# A nanobody against citrate lyase acyl carrier protein

An aspartate on a strand of bacterial citrate lyase acyl carrier protein lay in the middle of this site, offering a partner both its backbone and its carboxylate. Facing it was a 119-residue nanobody, which a script altered by successive swaps, each trial building on the running best. Nothing was assayed: the structures and all effects on binding were a model's predictions.

Target: MEIKQHALAGTLESSDVQIMIAPANNGISIDLISDVKKQFGKQIEATVRQVLAAYAIENADVQVIDKGALDLVIKARAIAVVERAIEAKDLNWEVL

Starting nanobody: EVQLVESGGGLVKPGGSLRLSCAASGFTNIYGLMAWFRQAPGKEREFVSKIGYSGIASYADSVKGRFTISRDNAKNSLYLQMNSLRAEDTAVYYCARSESFWDLDNAIWGQGTLVTVSS

Predicted starting complex, target first:
């Protein structure tokens, strides 16, 4: 699948994570911002990469702003942002 | 007021080096994407390099291995180290910064700084 549009999921509130995704053509790039980056940055990045791999996404620009989210929350926001970004414009929506 | 101010352009011989700077001020989104673009006379503006808040960077194929982008988040400054310069690198170089989303469609642009590479 491909990233078709910009998308955002999550918030900058405490215990949450904000994830932004955009189309790319040079593989997967993750701009990770976290106060716990030294301790958990590899785990956070791995969770995001696992979600991208589950959708067979090979190209994406991703920004992750972690405000102390549990791994389950990071995974949920990553799924939400990918689902929003792969959505084809041919979906049967009543309105925009 | 939101501003981007480039500096460091000049005349340099082929094979030479130059370092560009860009000072950013007035942005409320501190996590914004920053980038360098360039425009040669009579050509369209083209992407050179971009860098995220954490320092993750990407480059146009034409500059990979020769140019290095960096940013100093504490000073709100962006840099471009240009090595092994060629005549085709002659252009006005622009600093750009995203404001509301992680893209450059609605970026704020600087005034540009001229780089001339000639014998």
């Amino acid at each position: 699948m491909e990233i078709k549009q910009h998308a955002l999921a999550g918030t900058l509130e405490s215990s949450d994570v904000q994830i932004m995704i955009a189309p790319a053509n040079n593989g997967i790039s993750i701009d990770l911002i976290s106060d716990v980056k030294k301790q958990f940055g590899k785990q956070i990045e791995a969770t995001v990469r696992q979600v991208l791999a589950a959708y067979a996404i090979e190209n994406a620009d991703v920004q992750v702003i972690d405000k102390g989210a549990l791994d389950l929350v990071i995974k949920a926001r990553a799924i939400a942002v990918v689902e929003r970004a792969i959505e084809a414009k041919d979906l049967n929506w009543e309105v925009l | 007021e939101v501003q981007l101010v480039e500096s460091g352009g000049g005349l340099v011989k082929p094979g030479g080096s130059l370092r560009l700077s860009c000072a950013a001020s007035g942005f409320t989104n501190i996590y914004g994407l920053m980038a360098w673009f360039r425009q040669a006379p009579g050509k369209e503006r083209e992407f050179v390099s971009k860098i995220g808040y954490s320092g993750i960077a990407s480059y146009a194929d034409s500059v990979k291995g020769r140019f290095t982008i960096s940013r100093d988040n504490a000073k709100n400054s962006l840099y471009l180290q240009m090595n092994s310069l060629r005549a085709e690198d002659t252009a006005v170089y622009y600093c750009a910064r995203s404001e509301s989303f992680w893209d450059l469609d609605n970026a704020i642009w600087g005034q540009g700084t001229l780089v001339t590479v000639s014998s």

Numbering runs sequentially along each chain, not by an antibody scheme. At the start, the binder's CDR2 met the aspartate, target Asp31, through Tyr53, Ser54 and Ile56, while its Lys50 formed a salt bridge with target Asp61. CDR1 contributed Tyr31, and CDR3 contributed Phe101, Trp102 and Asp103.

## The aromatic residues of CDR1 and CDR3 and their neighbours

Trial 1 made Y31G/F101M. Binder Tyr31 had rested on target Ile33 and Ile65, with a hydrogen bond to Lys67 and a backbone bond to Gln63; binder Phe101 had lain against target His6 and Met20. The mutant was predicted to bind far less avidly than the running best, and it could not be placed reliably on the target. Losing broad aromatic surfaces probably hurt, although neither swap could be blamed alone.

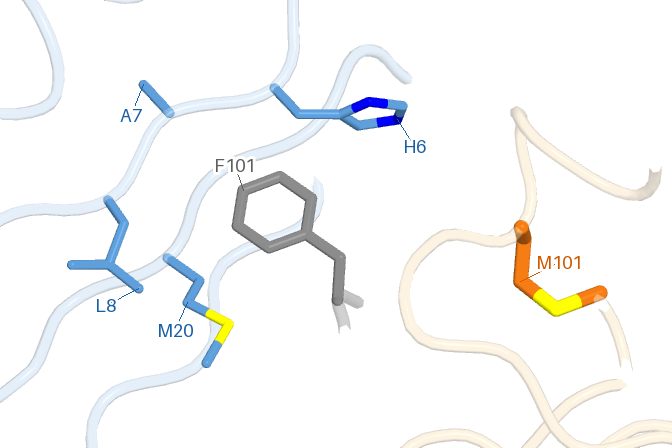
F101M laid onto the earlier pose, with the old side chain gray, the new one orange, and target His6, Ala7, Leu8 and Met20 blue. Throughout, dashed lines are the polar contacts of just the one model drawn; the description keeps to bonds found in a majority of the models.

Trial 2 evaluated I30P, at a CDR1 position with no lasting target contact. The resulting binder was computed to be about as tight as the running best, which stayed in place. Proline also made no stable contact, and the loop apparently tolerated its rigid ring.

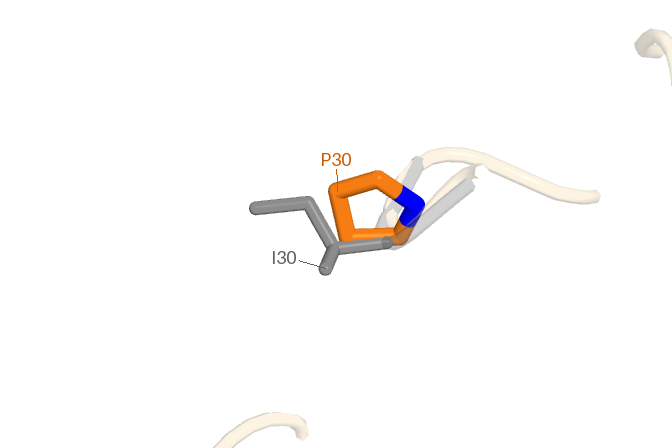
I30P, with no target residue near enough to draw.

Trial 3 introduced S100I in CDR3, where the serine had no consistent partner on the target. The swap was a predicted improvement for binding and was carried forward. Isoleucine only grazed target Met20, too little to explain the gain; its branched side chain may have helped shape the loop.

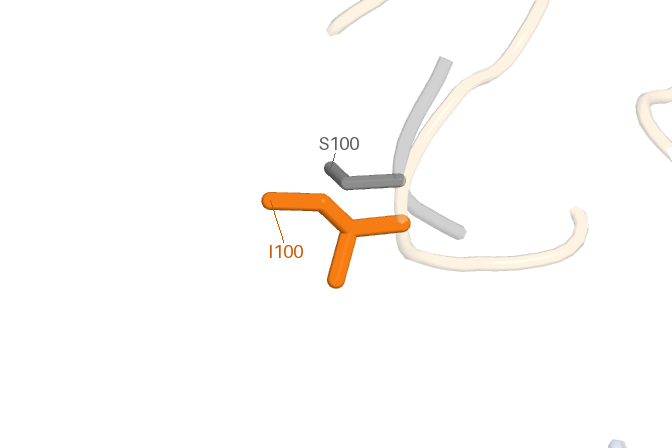
S100I, with no target residue within drawing range.

Trial 4 made F101W, enlarging a ring that now leaned on target His6. Predicted binding came out weaker than for the running best. The tryptophan lay instead against target Met20, Ile21, Asp61, Val62 and Gln63. Binder Trp102 lost its packing against target Asp31 and Gln63, and binder Asp103 its packing against target His6. In this background, the adjacent indoles seemed to compete for one surface.

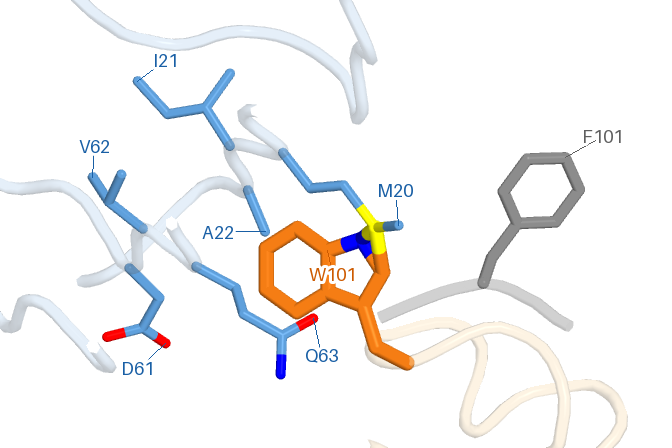
F101W, with the old binder laid onto the new pose, beside target Met20, Ile21, Ala22, Asp61, Val62 and Gln63.

## The binder loops along the target's strands

Trial 5 made G52N/Y53H in CDR2. Gly52 had brushed target Asp31, while binder Tyr53 had made a backbone hydrogen bond to that aspartate and covered target Ile33. The mutant was expected to bind much less avidly than the running best. No dependable pose emerged. Asparagine may have crowded the strand, or the smaller, more polar histidine may have suited Ile33 poorly.

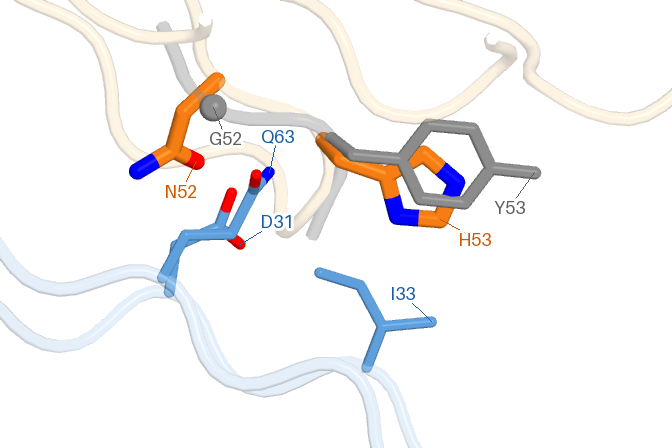
G52N/Y53H beside target Asp31, Ile33 and Gln63.

Trial 6 evaluated Y31V/W102D. Binder Tyr31 had engaged target Ile33, Gln63, Ile65 and Lys67, and binder Trp102 had spanned target Asp31, Asp61 and Gln63. The result was modelled as a far looser binder than the running best, with its position on the target uncertain. Besides removing aromatic surface, the swaps put a carboxylate where the target's aspartates could plausibly repel it.

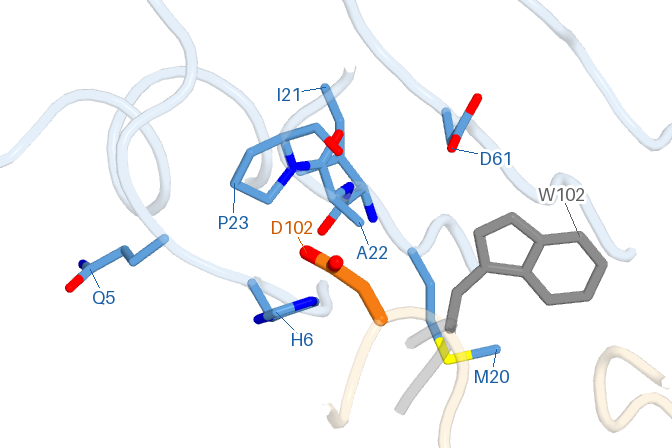
W102D laid onto the earlier pose, with target residues including His6, Met20, Ala22 and Asp61.

Trial 7 introduced G55N at a CDR2 glycine that had skimmed target Asp31. This was a predicted setback for binding. Asparagine touched Asp31 just as lightly, but binder Ser54 gained a hydrogen bond to the backbone of target Leu32, and binder Ile56 came away from target Ile30. Replacing the flexible glycine perhaps reshaped the turn at a net cost.

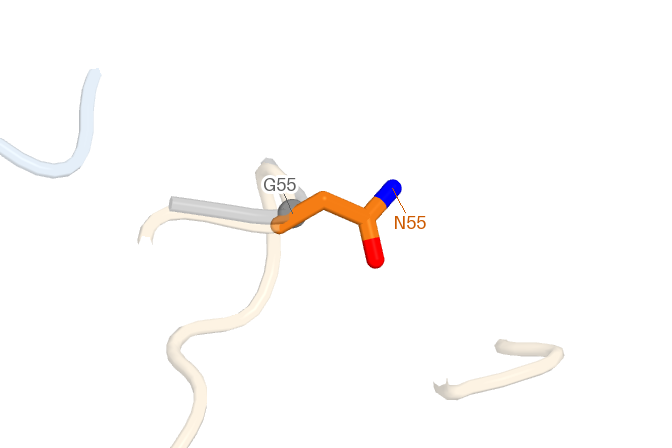
G55N, with no target residue close enough to appear.

Trial 8 made S54F/D103Y. Binder Ser54 had hydrogen-bonded to target Asp31 through both backbone and side chain, and binder Asp103 had pressed against target His6 and hydrogen-bonded to it. Computed binding came out much weaker than for the running best. The model settled on no trustworthy arrangement. Each swap replaced a compact polar partner with a bulky ring, so either could have disrupted the fit.

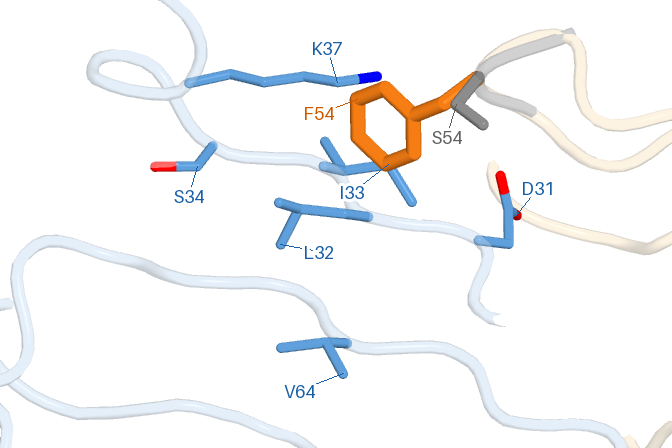
S54F laid onto the earlier pose, near target Asp31, Leu32, Ile33 and Lys37.

Trial 9 made Y31L/F101L, replacing the binder tyrosine over target Ile33 and Ile65 and the phenylalanine against target His6. The mutant was predicted to bind far less avidly than the running best, and its docking was unresolved. Hydrophobicity alone seemed insufficient at one or both positions: leucine lacks a flat face, and has no hydroxyl to offer target Lys67.

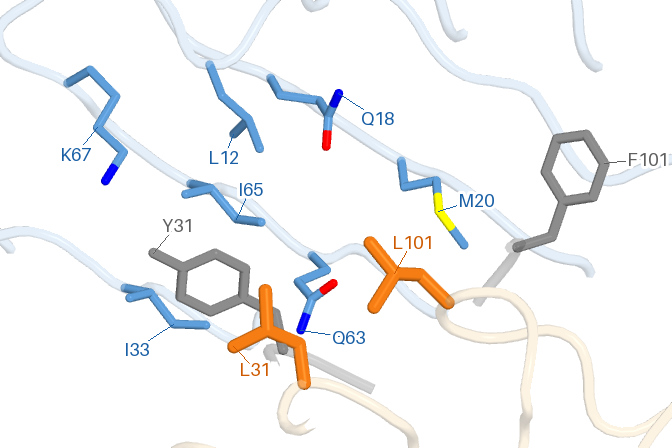
Y31L/F101L with target residues including Met20, Ile33, Gln63, Ile65 and Lys67.

Trial 10 evaluated I100T/D105E in CDR3. Ile100 had been in marginal contact with target Met20, and binder Asp105 had held no steady contact. The resulting binder was computed to be looser than the running best. Threonine still grazed Met20, and glutamate just reached target His6. These faint contacts did not explain the loss.

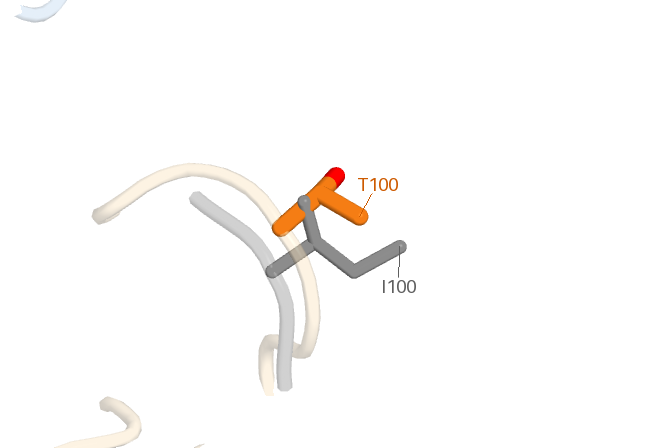
I100T, with no target residue near enough to show.

Trial 11 introduced I56T/W102Y. Binder Ile56 had lain along target Ser29, Ile30 and Asp31, and binder Trp102 across target Asp31, Asp61 and Gln63. The pair was a predicted improvement for binding, and both swaps joined S100I in the running best. Thr56 stayed against Asp31 and added a hydrogen bond to it. Tyr102 kept the tryptophan's partners and also reached target Met20 and Val62, while binder Phe101 gained target Ala7 and Leu8. A hydroxyl beside the carboxylate and a slimmer ring that let CDR3 settle were both plausible causes, but their shares could not be separated.

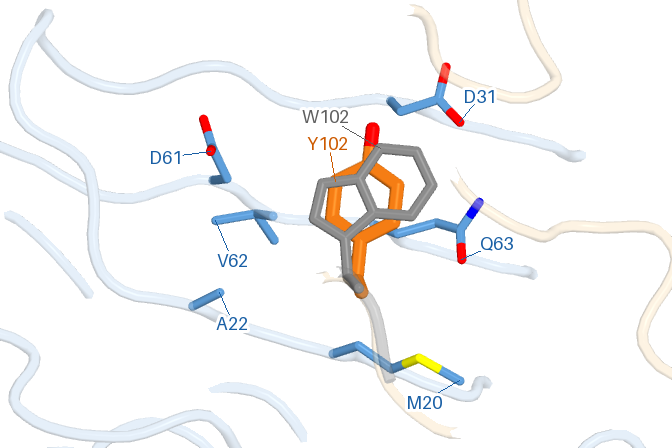
W102Y among target Met20, Ala22, Asp31, Asp61, Val62 and Gln63.

## The CDR2 turn around target Asp31

Trial 12 made S54Q, lengthening the binder residue whose backbone and hydroxyl both bonded to target Asp31. Predicted binding came out far weaker than for the running best. Glutamine preserved the backbone bond and leaned on target Ile33, but the side-chain bond to Asp31 was gone. Its amide probably reached too far to stand in for the hydroxyl.

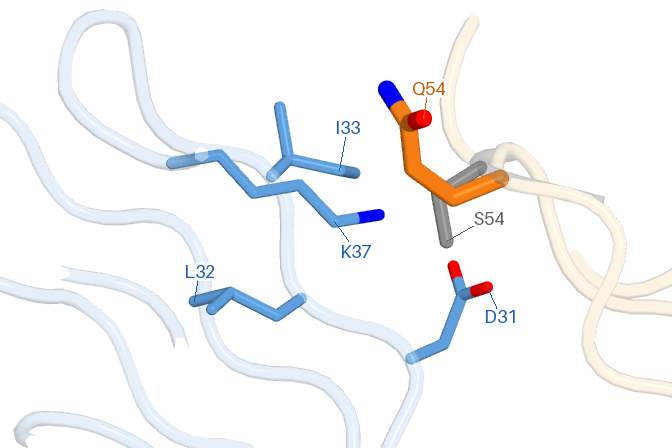
S54Q beside target Asp31, Leu32, Ile33 and Lys37.

Trial 13 made T56N, where the binder's threonine had sat against target Asp31 and hydrogen-bonded to it. The mutant was expected to bind less avidly than the running best. Asparagine still touched Asp31 but bonded to target Ser29 instead. Binder Tyr102 picked up a bond to Asp31, whereas binder Tyr31 lost its bond to target Lys67 and binder Phe101 left target Ala7. The redirected bond may have shifted the whole interface.

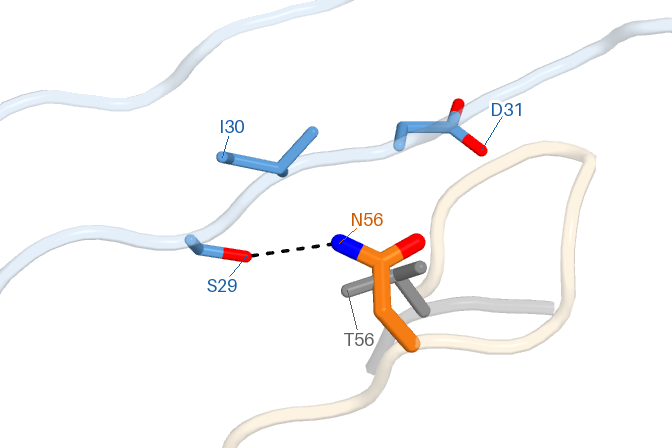
T56N alongside target Ser29, Ile30 and Asp31.

Trial 14 evaluated G52M, at the binder glycine that only brushed target Asp31. The result was modelled as a much looser binder than the running best, and no credible complex formed. This single swap suggested that the position had little room for a side chain, a reading that also fitted G52N/Y53H.

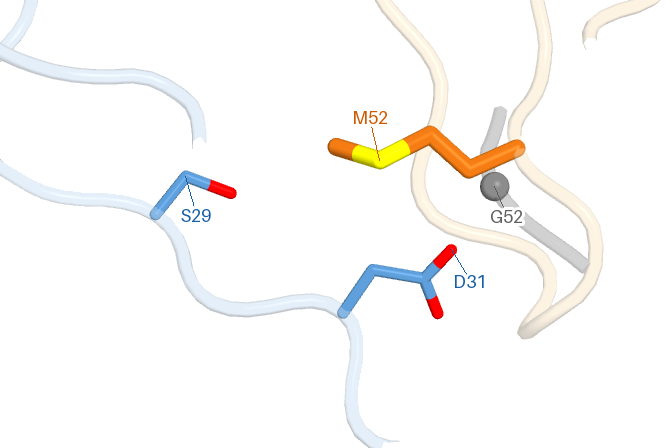
G52M near target Ser29 and Asp31.

Trial 15 introduced S54I, exchanging the binder hydroxyl bonded to target Asp31 for a branched hydrocarbon. It was a large predicted setback for binding, and the nanobody's placement became uncertain. Isoleucine's side chain cannot donate a hydrogen bond, and it probably also crowded the carboxylate.

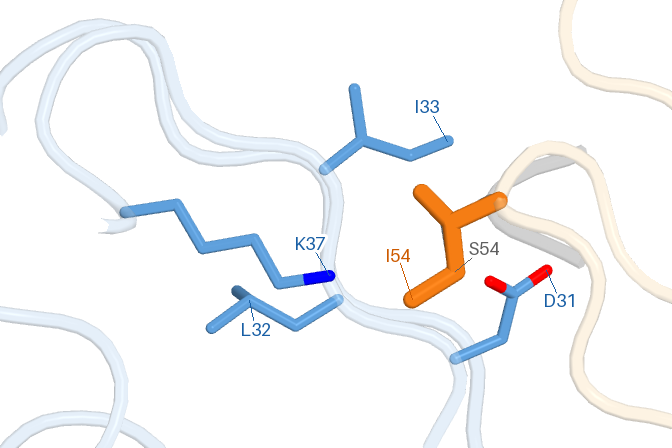
S54I with target Asp31, Leu32, Ile33 and Lys37.

Trial 16 made S54N, putting a short amide in place of the same serine at target Asp31. Computed binding came out far weaker than for the running best. Asparagine kept the backbone bond to Asp31 and bonded to target Lys37 and the backbone of target Leu32. Its side chain did not bond to Asp31, however, and binder Thr56 lost its own bond there. New hydrogen bonds elsewhere apparently could not replace those to the aspartate.

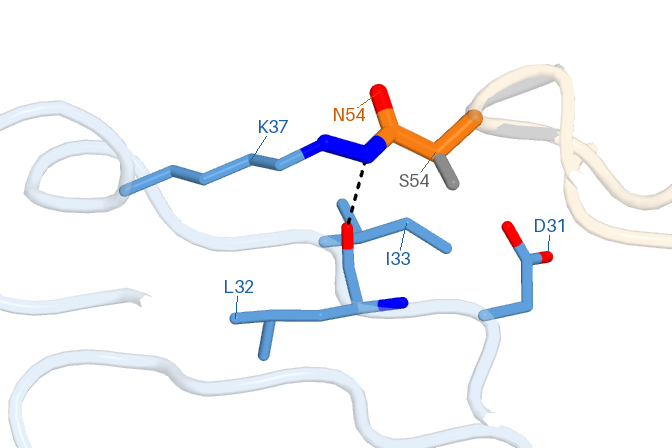
S54N next to target Asp31, Leu32, Ile33 and Lys37.

## The edge of CDR1 and the patch at target His6

Trial 17 made I30E/F101W. Binder Ile30 had no persistent contact, and binder Phe101 had rested on target His6, Ala7 and Leu8. The mutant was predicted to bind more avidly than the running best, and both swaps were kept. Glu30 found no steady partner, while Trp101 occupied the phenylalanine's patch, unlike in trial 4. With the smaller Tyr102 next door, the indole may have had room to stay there. The backgrounds also differed at binder positions 30 and 56, however, so the gain could not be assigned to tryptophan alone.

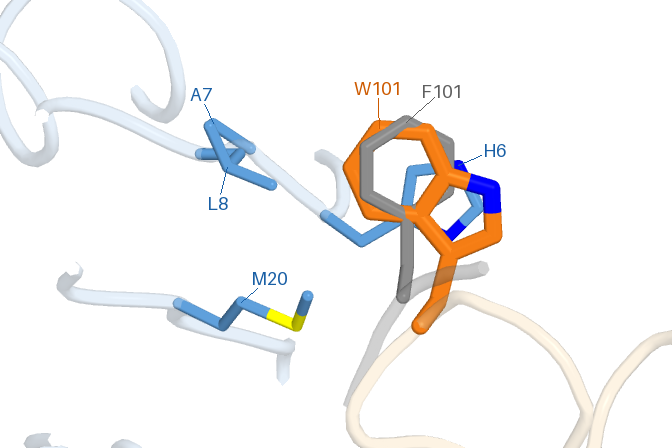
F101W against target His6, Ala7, Leu8 and Met20.

## The interface as a whole

The best design overall carried I30E/I56T/S100I/F101W/W102Y and was predicted to bind far better than the starting nanobody.

Final nanobody: EVQLVESGGGLVKPGGSLRLSCAASGFTNEYGLMAWFRQAPGKEREFVSKIGYSGTASYADSVKGRFTISRDNAKNSLYLQMNSLRAEDTAVYYCARSEIWYDLDNAIWGQGTLVTVSS

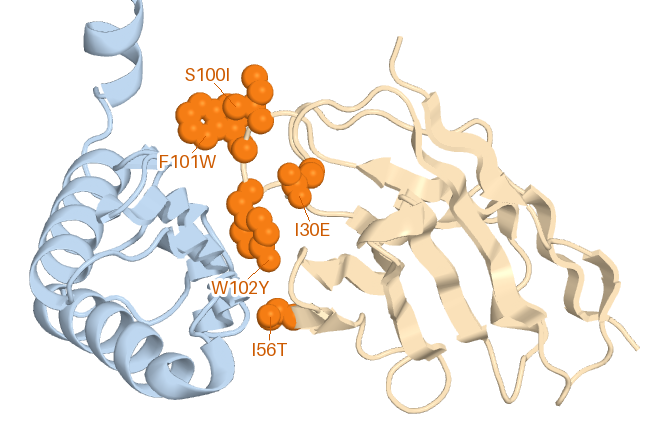
The final complex, with the target pale blue, the binder pale orange, and side chains that differ from the start as orange spheres.

The predictions favored a binder that met target Asp31 with backbone hydrogen bonds from Tyr53, Ser54 and Thr56, and with small hydroxyl side chains at the latter two positions. Serine at 54 outperformed every replacement tried, and glycine was preferred at binder positions 52 and 55. Further polar anchors were binder Asp103 at target His6, changed only in a pair, and binder Lys50 at target Asp61, which was never varied.

Around this polar centre, the predictions favored aromatic rings: binder Tyr31 over target Ile33 and Ile65 with a bond to Lys67, binder Tyr53 on target Ile33, binder Trp101 on target His6, Ala7 and Leu8, and binder Tyr102 across target Met20, Asp31 and Asp61 to Gln63. That evidence came mostly from paired swaps, whereas isoleucine at binder position 100 helped on its own. The predictions argued against adding bulk to the CDR2 turn, trading its hydroxyls for amides, placing tryptophans at both 101 and 102, and replacing the binder's contact rings with small, aliphatic or acidic side chains.